# Side-chain replacements in a minibinder against a Kordia carboxypeptidase family protein

A valine set between a proline and an arginine, almost at the end of the target chain, marks one edge of the site examined here. The target is a carboxypeptidase family protein from Kordia, possibly a single domain of it, and the site combines several loops with neighboring strands. The binder is a helical miniprotein of 92 residues.

Target sequence: MNTSALYCSVTDTLGEPLPGVTLMLQNKSKSDSMPITHVTNAKGKSTFADLMPSEYEITVSMVGFQTIKRILTISVNRDLYESFVMQTAPVRE

Starting binder sequence: MSRREIFLKIFNEYSSPMSKGETDEEAVIALVRLYYFLKALRKEDPELFKKLAKIAIKEIKEVIEEKKDKMSKENYEIFKEYYERFKKLLEN

Here is the predicted structure of the unmutated complex.
């Protein structure tokens, strides 16, 4: 297999799972590609399957929290596990 | 659009799927989004927060009562847990 999976888990600062968080994954090597958007499930988790090896930027956002941006490197046949802890922020639209 | 109009739009966007969501998961997502929106709103507009929190608490209670037999056990327990959290938010 020449693709990999990215397993994401999102919590608040108390370690409680956060359902409903938007995860947007953008392939940085193909800047004109469509981003892949997922929403965390009831357990605060989401999986991006079948990712081509590349450098990606993940944007983690939810109303009432500071947006997190993180650069991730996906390699061939090497699943990645990422955890995010979100801090509260004023509501902005 | 004013800040309060933006807040009311967000409130309506998140509260509607709690009762009208096509799946339990959509309802849970809406519930949790609404909770953290209101938690943030409490600091930004306490008067509006109090009004909207009272409305949300009533709506969550109605969902719990109406969907007791239609919702998965796991999602139902999440609704009951957040119902207590919403009440605490208003009390504190």
């Amino acid at each position: 297999m020449n693709t990999s999976a990215l397993y994401c888990s999102v919590t608040d600062t108390l370690g409680e799972p956060l359902p409903g968080v938007t995860l947007m994954l953008q392939n940085k090597s193909k800047s004109d590609s469509m981003p892949i958007t997922h929403v965390t499930n009831a357990k605060g988790k989401s999986t991006f399957a079948d990712l081509m090896p590349s450098e990606y930027e993940i944007t983690v956002s939810m109303v009432g929290f500071q947006t997190i941006k993180r650069i991730l490197t996906i390699s061939v046949n090497r699943d990645l596990y990422e955890s995010f802890v979100m801090q509260t922020a004023p509501v902005r639209e | 659009m004013s800040r309060r109009e933006i807040f009311l739009k967000i409130f309506n966007e998140y509260s509607s799927p709690m009762s009208k969501g096509e799946t339990d998961e959509e309802a849970v997502i809406a519930l949790v989004r609404l909770y953290y929106f209101l938690k943030a709103l409490r600091k930004e507009d306490p008067e509006l927060f109090k009004k909207l929190a009272k409305i949300a608490i009533k709506e969550i209670k109605e969902v719990i009562e109406e969907k007791k037999d239609k919702m998965s056990k796991e999602n139902y327990e999440i609704f009951k847990e957040y119902y207590e959290r919403f009440k605490k938010l208003l009390e504190n």

All structures and binding effects described here are computed predictions, and none is measured. Each round makes one or two replacements in the parent, meaning the best binder design up to that point, and compares the variant with it.

## Round 1. Glu44Gln

The predicted binding outlook for Glu44Gln is strongly positive. In binder helix 2, both side chains rest against target Pro90 and Val91 and hydrogen bond to the Val91 backbone, so the contacts alone do not explain the gain. A neutral amide may suit this spot because it keeps the hydrogen bond without placing a negative charge near the target's terminal Glu93. The variant becomes the parent.

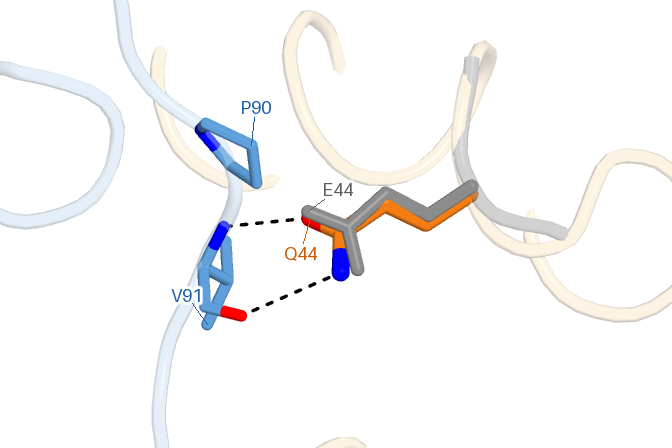
Glu44Gln beside target Pro90 and Val91, with the old side chain in gray, the new one in orange and target residues in blue. Here and below, any dashes link polar atoms that lie close in one sampled model; only those that persist from model to model count as bonds in the text.

## Round 2. Tyr82Thr

In the Tyr82Thr variant, predicted recognition of the target is poorer than in the parent. Tyr82, in binder helix 4, only grazes target Pro17, and the shorter threonine makes no lasting contact. The salt bridge from binder Arg85 to target Glu16 also disappears, suggesting that the ring helps organize this edge of the interface. Tyr82 is retained.

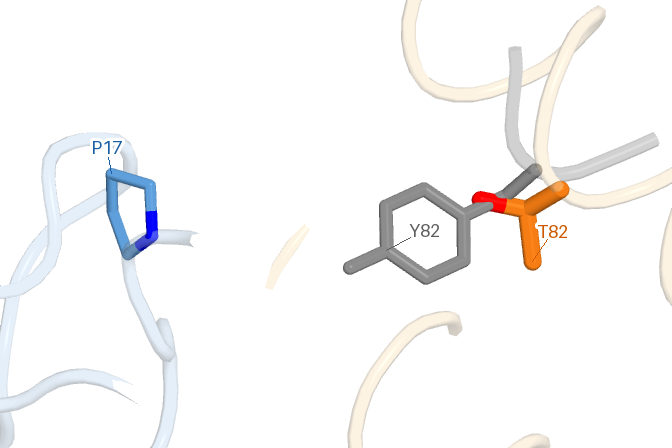
Tyr82Thr near target Pro17.

## Round 3. Ile78Val and Leu90Tyr

Introduced together, Ile78Val and Leu90Tyr are predicted to be roughly neutral for binding. Both lie in binder helix 4, where position 78 brushes target Ala42 with either side chain and position 90 has no persistent target contact. Elsewhere, binder Arg33 trades its packing against target Gly20 for a hydrogen bond to target Thr22. Neither replacement is carried forward.

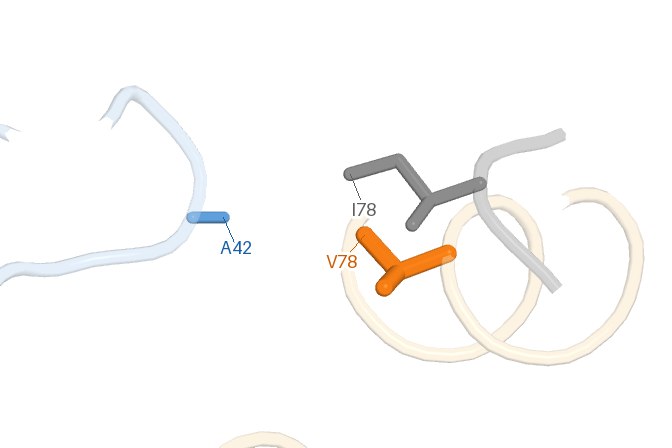
Ile78Val near target Ala42.

## Round 4. Phe7Leu and Glu25Asn

For Phe7Leu with Glu25Asn, the predicted binding outlook is strongly negative. In binder helix 1, leucine still meets target Val91, as phenylalanine does. In helix 2, Glu25 lies against target Asn41, whereas the shorter asparagine holds no contact. Lost reach at position 25 and a smaller nonpolar surface at position 7 are both plausible causes, and the pair does not separate them. The parent is unchanged.

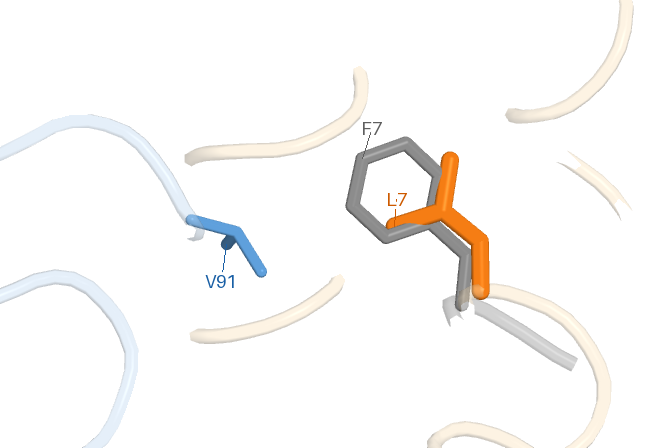
Phe7Leu beside target Val91.

## Round 5. Ile6Val and Tyr36Lys

With Ile6Val and Tyr36Lys, predicted recognition is far poorer than in the parent, and the model cannot place the binder reliably. In the parent, binder Ile6 leans on target Glu93, while Tyr36 of helix 2 covers target Leu18, Met62 and Phe65 and hydrogen bonds to Asp12. A flexible, charged lysine seems ill suited to that hydrophobic patch, although the shortening at position 6 may also contribute. Both replacements are dropped.

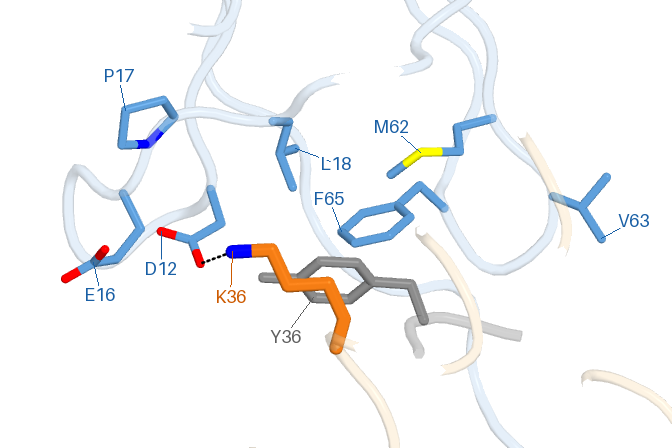
Tyr36Lys among target Asp12, Leu18, Met62, Phe65 and neighboring residues.

## Round 6. Ile29Phe and Arg85Lys

Introduced into this binder, Ile29Phe and Arg85Lys are a major predicted setback, leaving no dependable model of the complex. In the parent, Ile29 of helix 2 fits against the target's strand residues Gly20 and Val39, and Arg85 of helix 4 pairs with target Glu16. A phenyl ring may be too bulky against the strands, and lysine keeps the charge but alters the salt bridge geometry. Either could be responsible, and neither is kept.

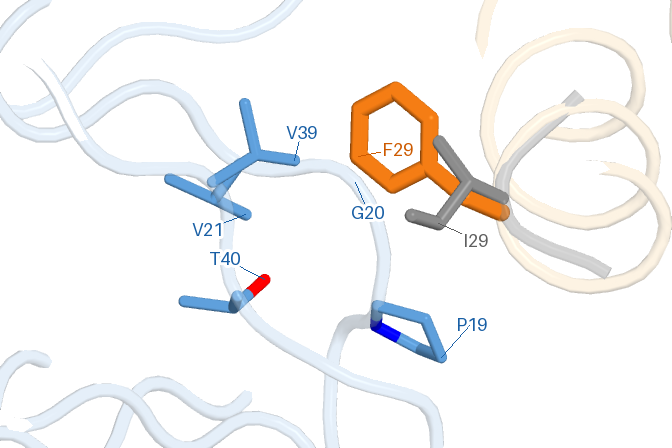
Ile29Phe, with the variant laid onto the earlier design's pose, near target Pro19, Gly20, Val21, Val39 and Thr40.

## Round 7. Gln44Leu

The computed binding outlook for Gln44Leu is negative. Leucine still touches target Val91, but it cannot form the backbone hydrogen bond and loses target Pro90. Binder Phe7 and Phe37 also release Val91, and binder Ile6 releases target Glu93. The glutamine thus appears to hold the target's tail where other side chains can pack on it, which a purely nonpolar residue fails to do. Gln44 stays.

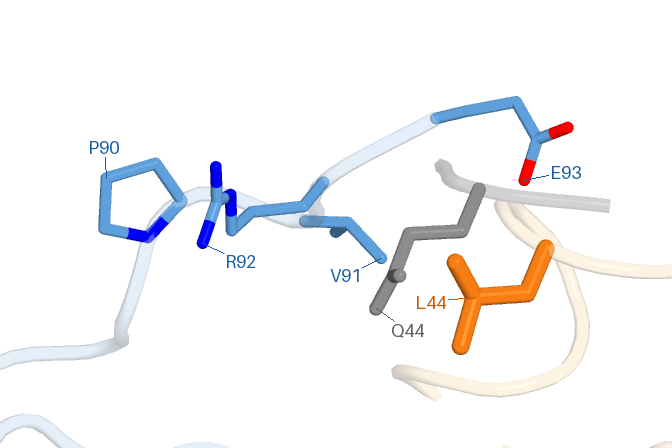
Gln44Leu beside target Pro90, Val91, Arg92 and Glu93.

## Round 8. Tyr14Arg

In the Tyr14Arg variant, modelled recognition falls below that of the parent. Tyr14, in binder helix 1, lies against Val63 in a target loop, and arginine makes only glancing contact there. A broad aromatic face probably covers the valine better than a flexible, charged chain. Tyrosine is retained.

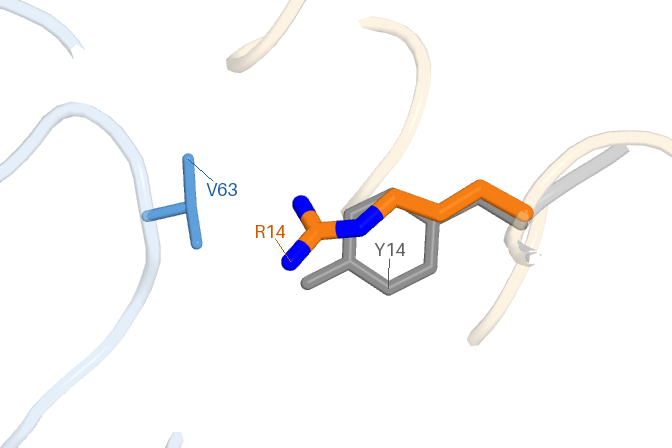
Tyr14Arg beside target Val63.

## Round 9. Val32Ala and Ile78Leu

Introduced together, Val32Ala and Ile78Leu are a predicted improvement for binding. Position 32, in binder helix 2, meets target Pro19 with either side chain, and position 78 remains at the fringe of target Ala42, so the contacts offer no clear explanation. Alanine might let the helix sit closer, and both new residues favor helices more than the beta-branched ones they replace. Neither can be credited alone, and both enter the parent.

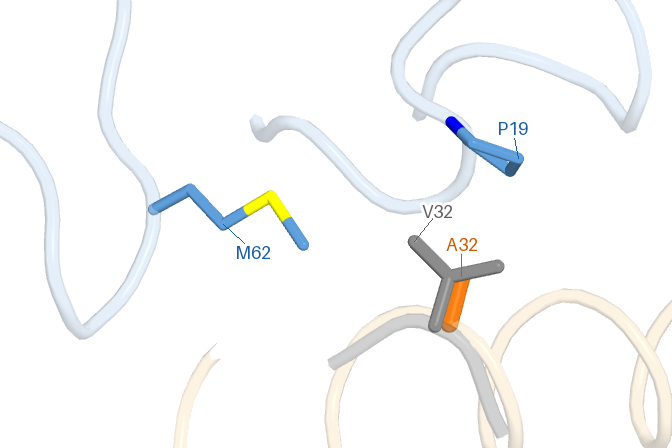
Val32Ala near target Pro19 and Met62.

## Round 10. Ala40Met

Ala40Met has a strongly negative predicted binding outlook. Ala40, in binder helix 2, lightly touches target Gly64, Ala89 and Val91, whereas methionine only skims target Val63. Binder Lys43 picks up Val91, but binder Phe7 and Phe37 lose it, and binder Ile6 loses target Glu93. The long side chain probably crowds the space into which the target's tail settles. Ala40 remains.

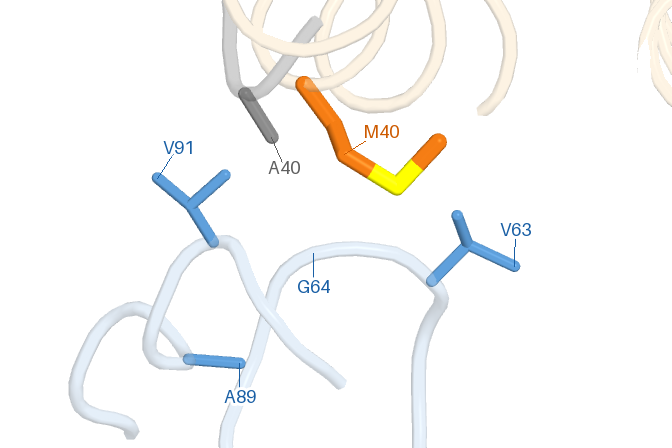
Ala40Met among target Val63, Gly64, Ala89 and Val91.

## Round 11. Val28Ala and Phe37Glu

In the variant carrying Val28Ala and Phe37Glu, predicted recognition is much poorer, and no trustworthy binding arrangement emerges. Both positions belong to helix 2 of the parent, where Val28 contacts target Ala42 and Phe37 spans target Val63 and Val91. A carboxylate between two valines is likely to be costly, but trimming position 28 may remove useful packing as well. The parent keeps both residues.

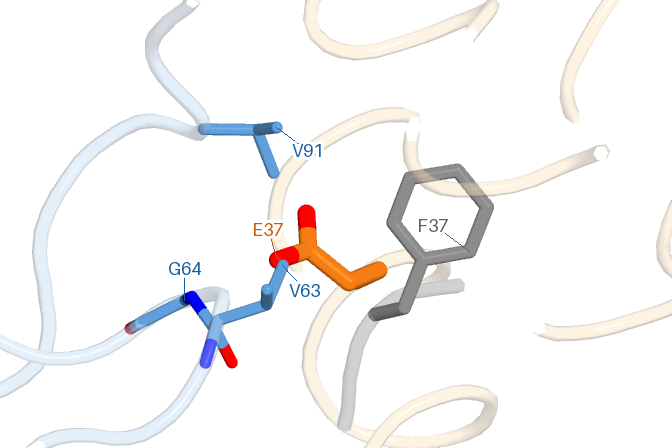
Phe37Glu, with the variant laid onto the earlier design's pose, near target Val63, Gly64 and Val91.

## Round 12. Tyr14Val and Glu74Pro

Introduced into this binder, Tyr14Val and Glu74Pro are a predicted setback. Valine loses the contact that Tyr14 makes with target Val63, and proline in helix 4 loses the marginal contact of Glu74 with target Lys43. Together with round 8, this suggests that position 14 needs both reach and a nonpolar face, though the proline may share responsibility here. Neither replacement is adopted.

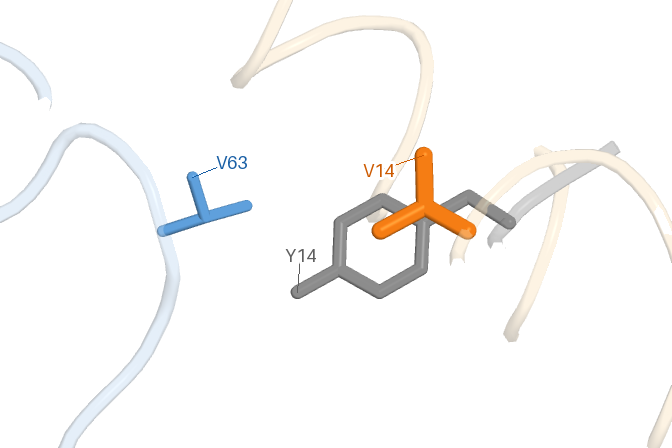
Tyr14Val near target Val63.

## Round 13. Ile6Phe

The predicted binding outlook for Ile6Phe is positive. Isoleucine at this helix 1 position contacts only target Glu93, while phenylalanine reaches both Arg92 and Glu93. The larger ring plausibly offers a platform for the aliphatic portions of these charged residues, extending coverage of the target's tail. Phe6 joins the parent.

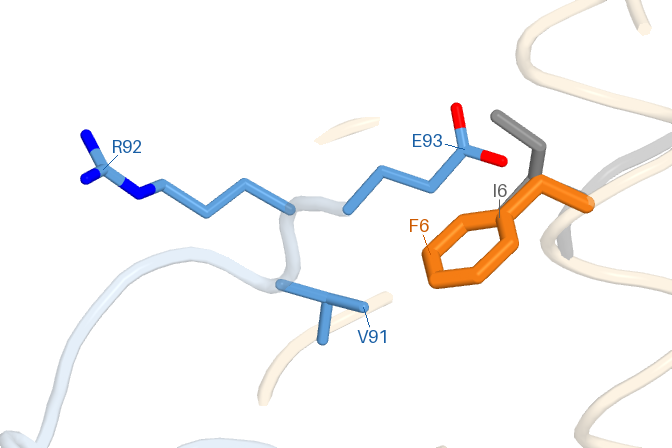
Ile6Phe beside target Val91, Arg92 and Glu93.

## Round 14. Asp69Gly

In the Asp69Gly variant, predicted recognition is about equal to that of the parent. Position 69 lies in binder helix 3, and neither residue engages the target, which is consistent with the lack of effect. The parent keeps Asp69.

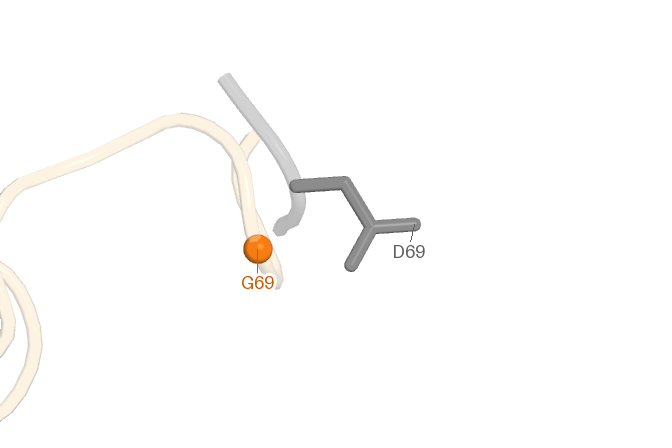
Asp69Gly, with no target residue close enough to be drawn.

## Round 15. Glu25Arg

Introduced alone, Glu25Arg is a predicted setback for binding. Glutamate rests on target Asn41 and hydrogen bonds to the backbone of target Ala42. Arginine gives up both contacts for a hydrogen bond to the target Val39 backbone, and binder Ile10 loses contact with target Val63. Since asparagine also loses Asn41 in round 4, this site may favor glutamate's particular length and ability to accept hydrogen bonds. Glu25 is kept.

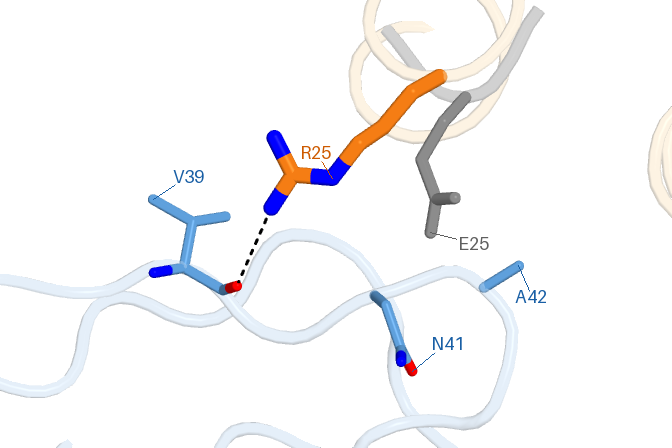
Glu25Arg near target Val39, Asn41 and Ala42.

## Round 16. Ser19Thr and Glu81Lys

For Ser19Thr with Glu81Lys, the computed binding outlook is positive. Position 19, in binder helix 1, has no stable target contact before or after. In helix 4, Glu81 likewise has none, but Lys81 forms a salt bridge with target Glu16. Binder Tyr36 also regains the hydrogen bond to target Asp12 seen in an earlier parent. Charge complementarity is a plausible explanation, although the lysine is not tested alone. Both replacements are carried forward.

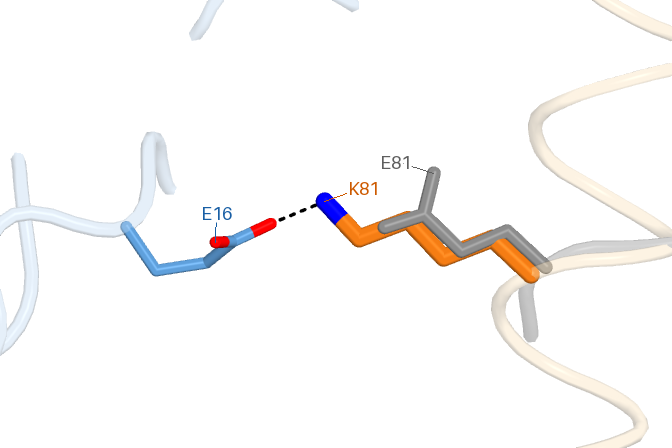
Glu81Lys beside target Glu16.

## Round 17. Lys39Phe and Asp69Gly

With Lys39Phe and Asp69Gly, predicted recognition roughly matches that of the parent. Phenylalanine in binder helix 2 reaches target Thr88, which lysine does not engage, and position 69 again makes no contact. Meanwhile, the salt bridge between binder Arg85 and target Glu16 is lost, perhaps offsetting the new packing. The parent is unchanged.

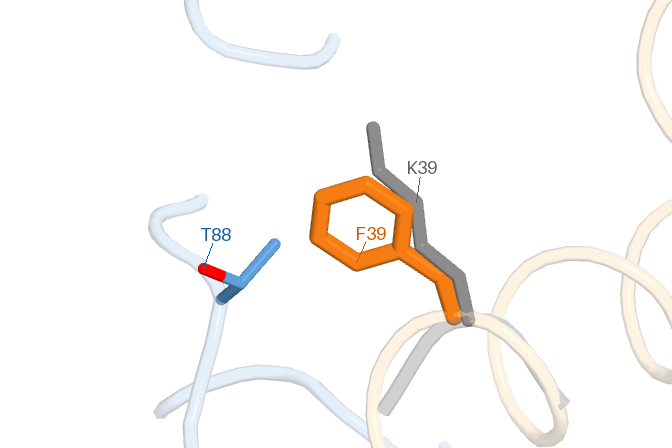
Lys39Phe beside target Thr88.

## Round 18. Arg33Ser

Introduced into this binder, Arg33Ser is a large predicted setback. Arg33, in the middle of helix 2, hydrogen bonds to the target Gly20 backbone and lies across target Gly20 and Met62. Serine only brushes these residues and target Pro19. It is probably too short to supply either the packing or the backbone hydrogen bond. Arg33 is retained.

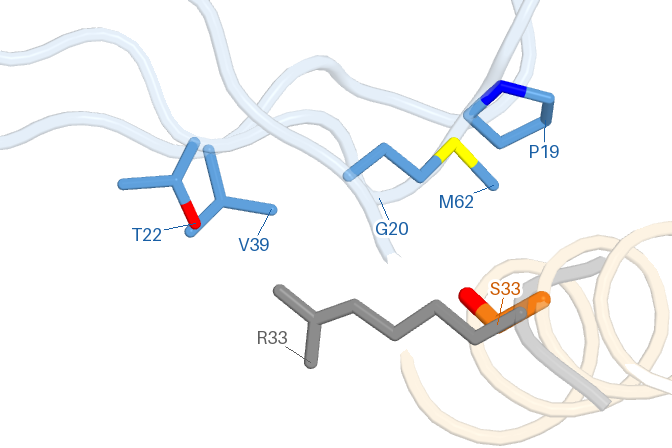
Arg33Ser among target Pro19, Gly20, Thr22, Val39 and Met62.

## The resulting design

The best design overall is the variant from round 16, which carries Ile6Phe, Ser19Thr, Val32Ala, Glu44Gln, Ile78Leu and Glu81Lys. It is predicted to bind far better than the starting design, and its interface is modelled with confidence.

Final binder sequence: MSRREFFLKIFNEYSSPMTKGETDEEAVIALARLYYFLKALRKQDPELFKKLAKIAIKEIKEVIEEKKDKMSKENYELFKKYYERFKKLLEN

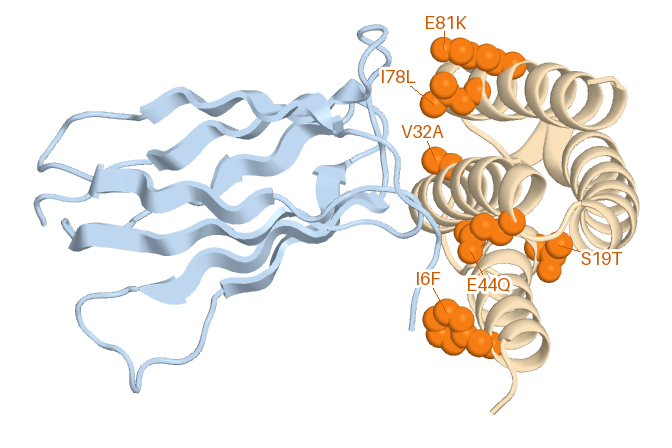
The whole final complex, with the target in pale blue, the binder in pale orange and side chains that differ from the start as orange spheres.

## What the predictions favor against this target

Binder helix 2 carries most of the modelled interface. The predictions favor a long hydrogen bond donor, Arg33, over target Gly20 and Met62, and glutamate at position 25 beside target Asn41 and Ala42. The best design also keeps aromatic Tyr36 on target Leu18, Met62 and Phe65, and Phe37 between target Val63 and Val91. Compact aliphatic residues at binder positions 28, 29 and 32 meet target Ala42, Val39 and Pro19, respectively. Evidence for these five positions comes only from paired replacements.

At the target's tail, the predictions favor a neutral amide, binder Gln44, bonded to the Val91 backbone, with a small Ala40 leaving room nearby. Helix 1 adds nonpolar cover, with Phe6 on target Arg92 and Glu93, Phe7 on Val91, and Ile10 and Tyr14 on Val63. In helix 4, Lys81 and Arg85 complement the acidic target Glu16, and tyrosine is preferred to threonine at position 82.

The predictions disfavor bulk at binder position 40, a short side chain at 33, arginine at 14 or 25, and a carboxylate or purely nonpolar residue at 44. More tentatively, they argue against charges at 36 and 37 and a large ring at 29. An added contact offers little predicted benefit when it comes at the expense of existing ones.